Interviewer: How does a small helical protein grip a surface where greasy side chains lie among charges and exposed backbone? It has to cover the nonpolar parts without leaving polar groups stranded from water. Our target is a transglutaminase-like superfamily protein from an unclassified Sphingomonas, and our design is a 91-residue minibinder.

The target sequence: MRRATTALTMGPLRQALVIEAAASLLAARLRLRLQPFGRIMAGLGRFVPPTPVDAPLPVDLVRRRRIAQVRWAIEVAAPLMPFRAVCLQRSLAGRAMLARRGIDAILHFGGTVNAGAPDGEHAWLTADGIGVAGYPIDPATVEIGRIVPPGWP

The starting binder: DPAKALKAMLKEFNGASISEKQFFRFLRKIRDVIRKFEKSGINAAQFMEEIERIIRLLEKLLNGDGDGDELEEAIDDLAEKIERIRRRRRR

Designer: Every structure and effect here is a prediction, with no binding measurements behind it. Each variant is compared with the baseline, the best design up to that point.

Interviewer: Is the variant with S17Y, E20V and I30W predicted to bind less well than the baseline?

Designer: Yes, less well. In the baseline, loop residue S17 grazes the target's G38, while E20 and I30, on the binder's second helix, rest against target F37 and I144. The variant has no reliable placement. The large new rings may crowd the interface, but no change is tested separately.

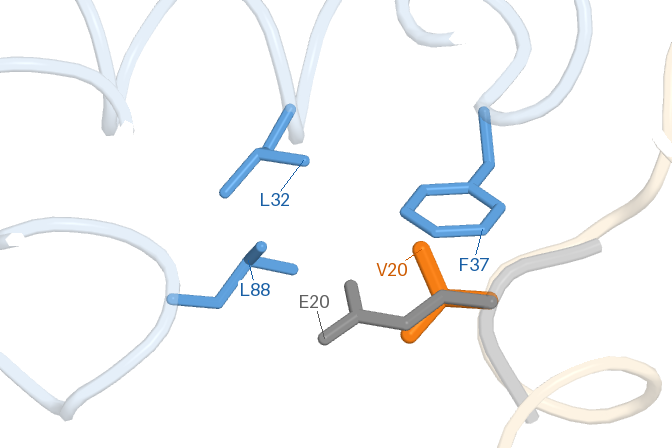
E20V near target L32, F37 and L88, with the old side chain gray, the new one orange and target residues blue. Only one of the repeated predictions is pictured each time, with dashes for its possible hydrogen bonds; the text follows the consensus of the predictions, so the two can differ.

Interviewer: Are L27V, R35Q and L62V together harmful or helpful to the modelled complex?

Designer: Harmful. Binder L27 lies against target F109 and I144, and L62, on the third helix, against F37, M41 and F47. Binder R35 hydrogen-bonds to the target backbone at V113 and N114. All the replacements are shorter and might fall short of these partners, though the new arrangement is uncertain.

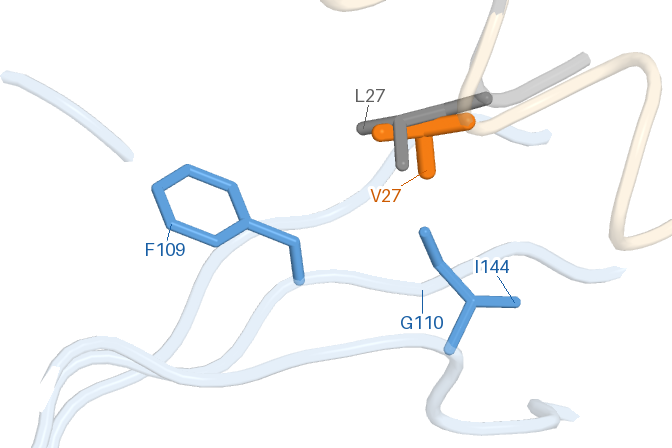
L27V with target F109, G110 and I144.

Interviewer: Would swapping the baseline for the F23I variant improve our design?

Designer: No, it's a predicted setback. The binder's F23 nestles among the target's aromatic F37, F47 and F109. Isoleucine is still hydrophobic, but it is smaller and branches near the backbone. With no dependable structure for it, I can only infer that it fills this space poorly.

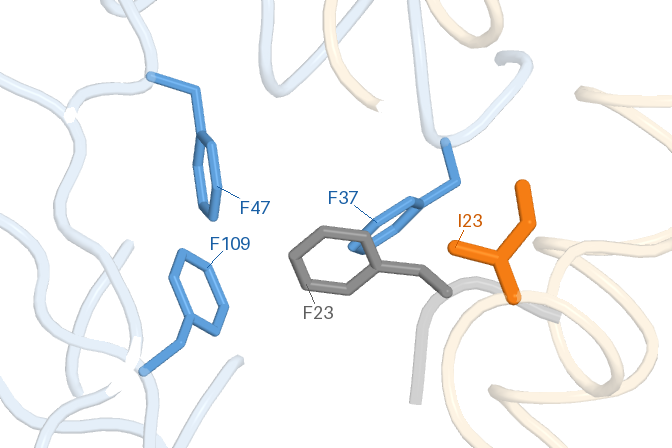
F23I laid onto the baseline pose, with target F37, F47 and F109.

Interviewer: Is E59W a neutral change for predicted binding?

Designer: Yes, roughly neutral. E59, on the binder's third helix, leans on target F47. Tryptophan offers far more nonpolar surface, yet brings no evident gain. Its position is unresolved, so the contacts don't explain the result, and we keep glutamate.

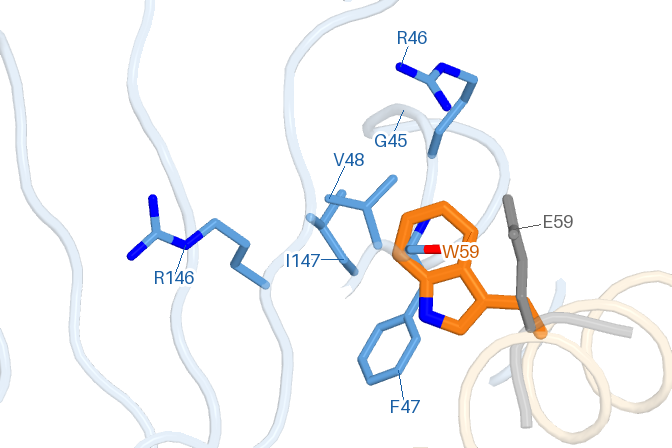
E59W laid onto the baseline pose, near target R46, F47 and V48.

Interviewer: Suppose I order the variant with I30E, E52D and L58E. Should I expect better or worse binding?

Designer: Worse, by prediction. Binder I30 and L58 cover target I144 and F47, while E52 only brushes P49. No clear binding geometry emerges. Burying a carboxylate against hydrocarbon costs it its water, so the new glutamates are plausible culprits, although neither is isolated.

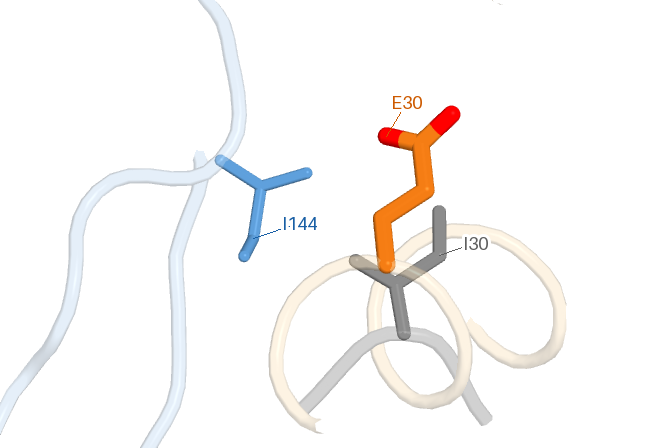
I30E beside target I144.

Interviewer: How is predicted binding affected by F24D?

Designer: Negatively. F24, on the binder's second helix, touches target F109 and E121. Aspartate would take away the nonpolar cover for F109 and put a negative charge near E121. Either could hurt, but that is inference, since the variant's placement is doubtful.

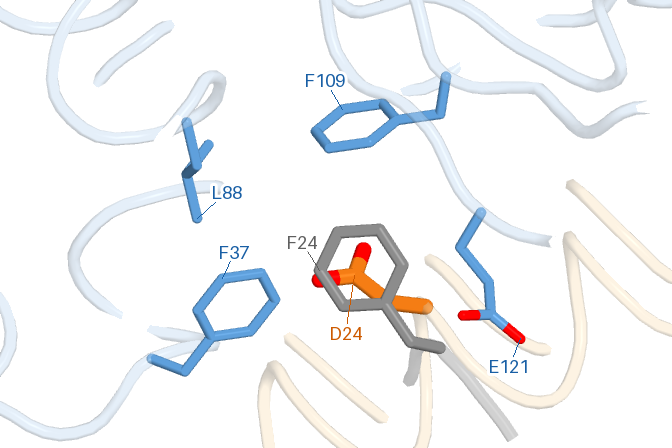
F24D laid onto the baseline pose, with target F37, L88, F109 and E121.

Interviewer: Does the F24L variant bind less well in the model?

Designer: No, about as well. Leucine stays against target E121 but loses F109. Elsewhere, binder F13 meets target P36, and binder R35 gains a hydrogen bond to the T112 backbone and a salt bridge with D119. These may offset the loss. The ring appears dispensable here, but a tie leaves the baseline unchanged.

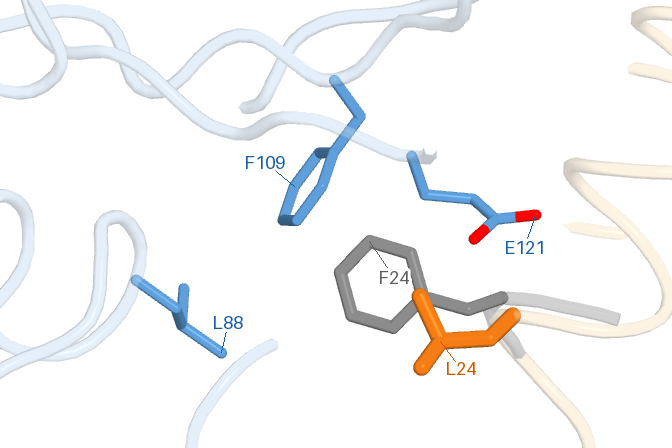
F24L with target L88, F109 and E121.

Interviewer: Is combining F24Y, R35N and L62H predicted to be harmful or helpful?

Designer: Harmful, and the way it sits is unclear. Tyrosine adds a hydroxyl to the ring beside target F109 and E121. Asparagine has less reach than arginine toward the V113 and N114 backbone, and histidine brings polarity to the patch around M41. Any of them could be responsible.

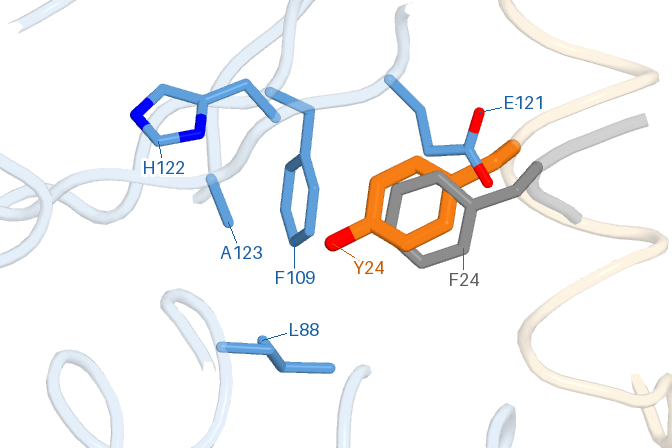
F24Y with target L88, F109, E121 and H122.

Interviewer: Would moving to I18Q, F23Y and R31T be a predicted improvement?

Designer: No, a setback. Binder I18 bonds to target G38 backbone to backbone, which glutamine could also do. Binder R31 lies along target G111, T112 and V113 and hydrogen-bonds to the T112 backbone, probably beyond threonine's reach. Tyrosine might also bury a hydroxyl in the target's aromatic cluster. Without a trustworthy structure, these remain possibilities.

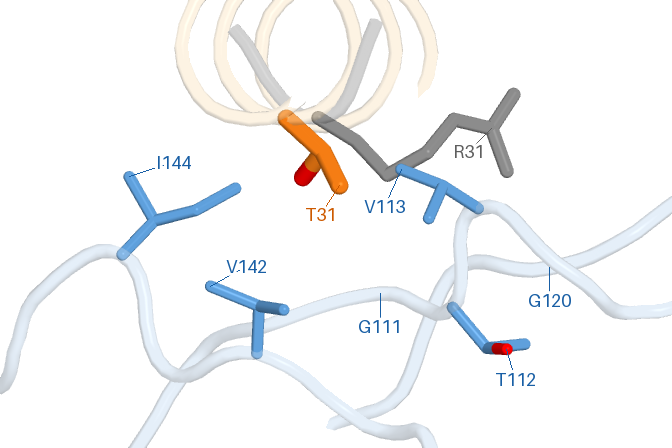
R31T with target G111, T112, V113 and I144.

Interviewer: Is L62D neutral as far as modelled binding goes?

Designer: No, it's detrimental. The binder's leucine sits against target F37, M41 and F47, all nonpolar. Aspartate's placement is unsettled, but those side chains offer nothing to compensate its charge. This lone change suggests that position 62 needs a hydrophobic residue.

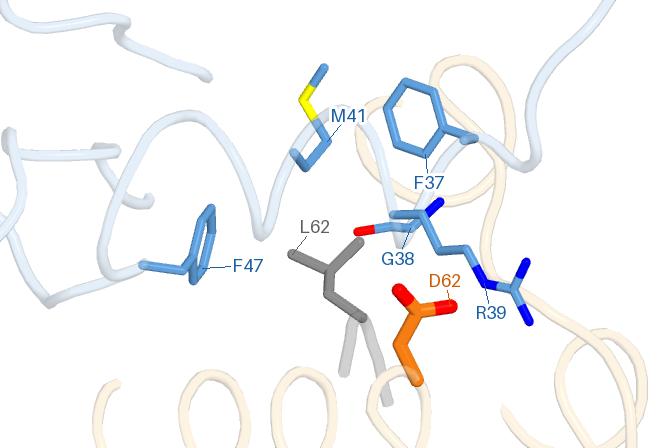
L62D laid onto the baseline pose, with target F37, M41 and F47.

Interviewer: If I order the F23L variant, is binding expected to rise or drop?

Designer: To drop. Leucine avoids isoleucine's branching near the backbone, yet it too yields no convincing fit against target F37, F47 and F109. Since both lose as single changes, I infer that this cluster favors phenylalanine's size and flat ring over hydrophobicity alone.

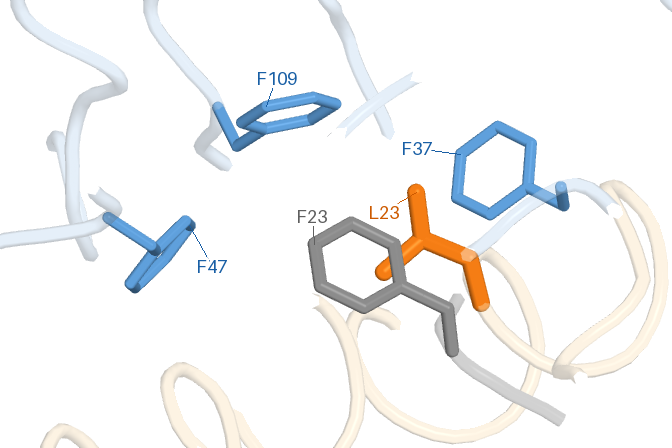
F23L among target F37, F47 and F109.

Interviewer: What do L27E, R31I and E52D do to predicted binding?

Designer: They weaken it. Glutamate would put charge where binder L27 covers target F109 and I144, and isoleucine cannot make R31's side-chain hydrogen bond to the T112 backbone. E52D alters only a glancing contact with target P49. The geometry is uncertain, and the effects can't be separated.

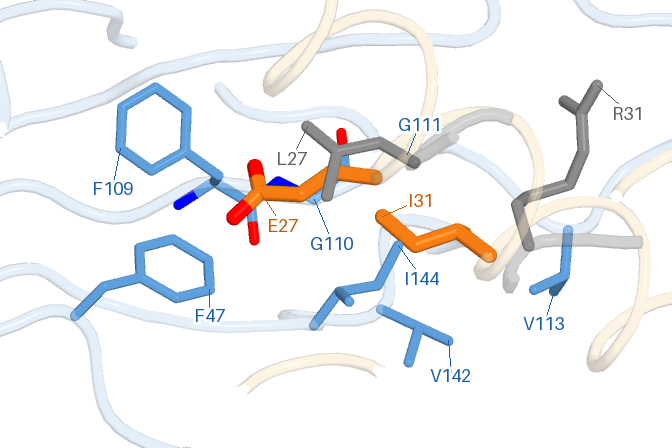
R31I and L27E laid onto the baseline pose, with target F109, G111, V113 and I144.

Interviewer: Is the variant with E20L, R28Q and R35Q predicted to bind less well?

Designer: Yes, and its placement is unreliable. Binder R28 forms a salt bridge with target E121, which neutral glutamine cannot preserve, and R35Q shortens the side chain that reaches the V113 and N114 backbone. Leucine might suit target F37, but any benefit is hidden in the combined result.

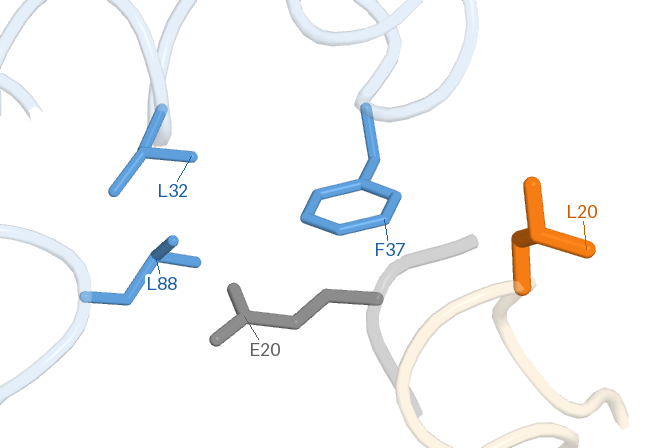
E20L laid onto the baseline pose, with target L32, F37 and L88.

Interviewer: Do F23I, I55K and E59K harm or help the modelled complex?

Designer: They harm it, leaving no well-defined arrangement. Binder I55 rests on target F47, V48 and P49, and E59 on F47, so the lysines would bring charge to a nonpolar stretch. But F23I is already unfavorable alone, so this says little about either lysine.

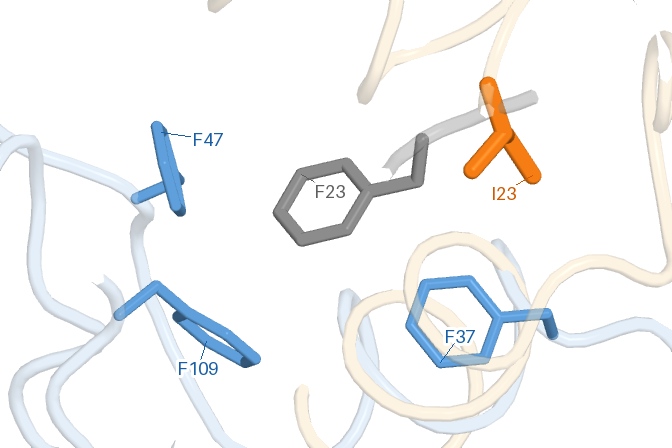
F23I laid onto the baseline pose, among target F37, F47 and F109.

Interviewer: Would swapping the baseline for the E38R variant improve our design?

Designer: Yes, it's a large predicted improvement, and it becomes the baseline. E38, on the binder's second helix, only skims target V113, whereas arginine's long side chain settles against it. Reversing the charge may also suit a target region containing D119 and E121, though no salt bridge from R38 appears. The modest new contact doesn't fully explain so large a gain.

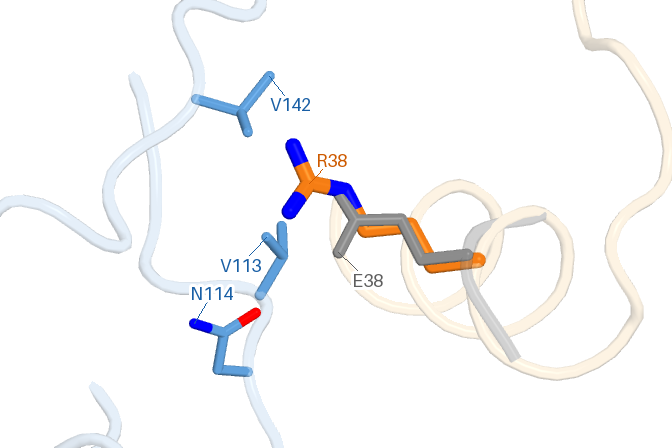
E38R with target V113, N114 and V142.

Interviewer: On that baseline, are F13W, S19F and L27W neutral for predicted binding?

Designer: No, they're strongly detrimental. F13, on the binder's first helix, has no lasting target contact, and loop residue S19 hardly reaches target F37. L27 already fits against target F109 and I144, so tryptophan may overfill that space. No credible placement emerges, however, and the other new rings could contribute.

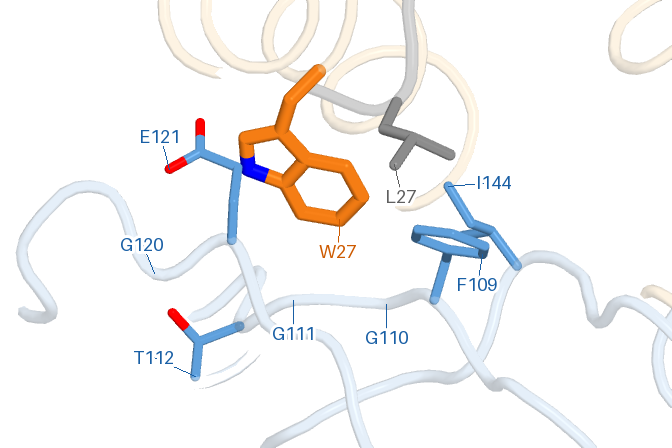
L27W with target F109, G111, E121 and I144.

Interviewer: And if I order the I55F variant, should I expect better or worse binding?

Designer: Better, in the prediction, so we carry it forward. Phenylalanine keeps isoleucine's partners, target F47, V48 and P49, and its broad ring may cover them more fully. The interface also shifts: binder R31 and I34 gain contact with target I144, while I34 loses V113, E59 loses its hold on F47, and L62 loses F37. The benefit may come partly from that reseating.

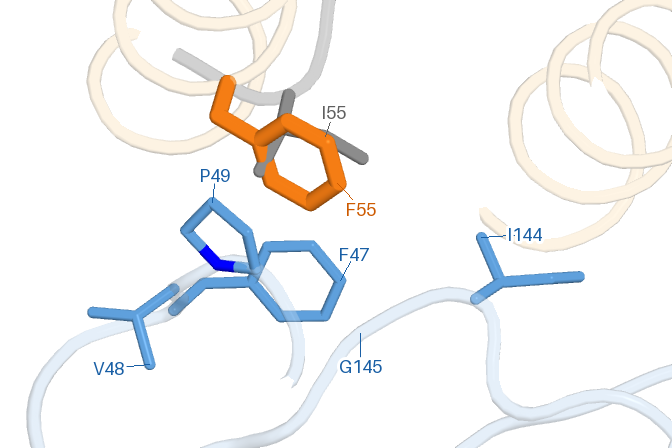
I55F with target F47, V48, P49 and I144.

Interviewer: How is predicted binding affected by E20Q, F24M and E59D?

Designer: Positively, and all are kept. Binder Q20 stays against target F37 without glutamate's charge, and flexible M24 retains F109 and E121. Where E59 only grazes target R46 and F47, the shorter D59 rests on F47 and hydrogen-bonds to its backbone. Binder S17 also gains a hydrogen bond to the target's R39 backbone, and L27 now reaches F47. No single change can take the credit.

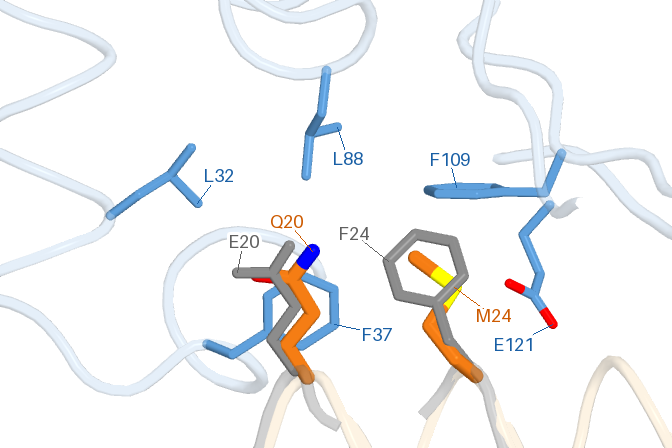
F24M and E20Q with target F37, L88, F109 and E121.

Interviewer: Which design comes out best overall?

Designer: That last variant, carrying E20Q, F24M, E38R, I55F and E59D. It is predicted to bind far better than the starting design, with a confidently modelled interface.

Its sequence: DPAKALKAMLKEFNGASISQKQFMRFLRKIRDVIRKFRKSGINAAQFMEEIERIFRLLDKLLNGDGDGDELEEAIDDLAEKIERIRRRRRR

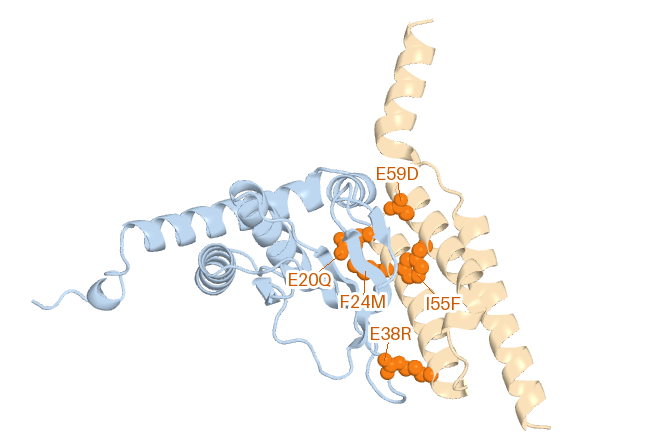
The whole final complex, with the target pale blue, the binder pale orange and side chains that differ from the start as orange spheres.

Interviewer: So what does this target want from a binder?

Designer: The predictions favor a fitted hydrophobic center over target F37, M41, F47, F109 and I144. On the binder, that means phenylalanine at 23 and 55, leucine at 62, and a nonpolar side chain at 24 that needn't be aromatic. L27, I30, I34 and L58 complete the patch, though none is tested alone.

Around it, they favor long, positive side chains: R28 pairs with target E121, R31 with D119 and the T112 backbone, and R35 with the T112 and V113 backbone. Arginine at 38 gives the largest gain, although it has no steady contact in the final model. Binder S17, I18 and D59 add hydrogen bonds to exposed target backbone.

They disfavor aspartate at 24 or 62 and aliphatic replacements for F23. Less certainly, because the evidence comes from combined changes, they argue against shortening the interface arginines or putting charge or tryptophan at 27 and 30.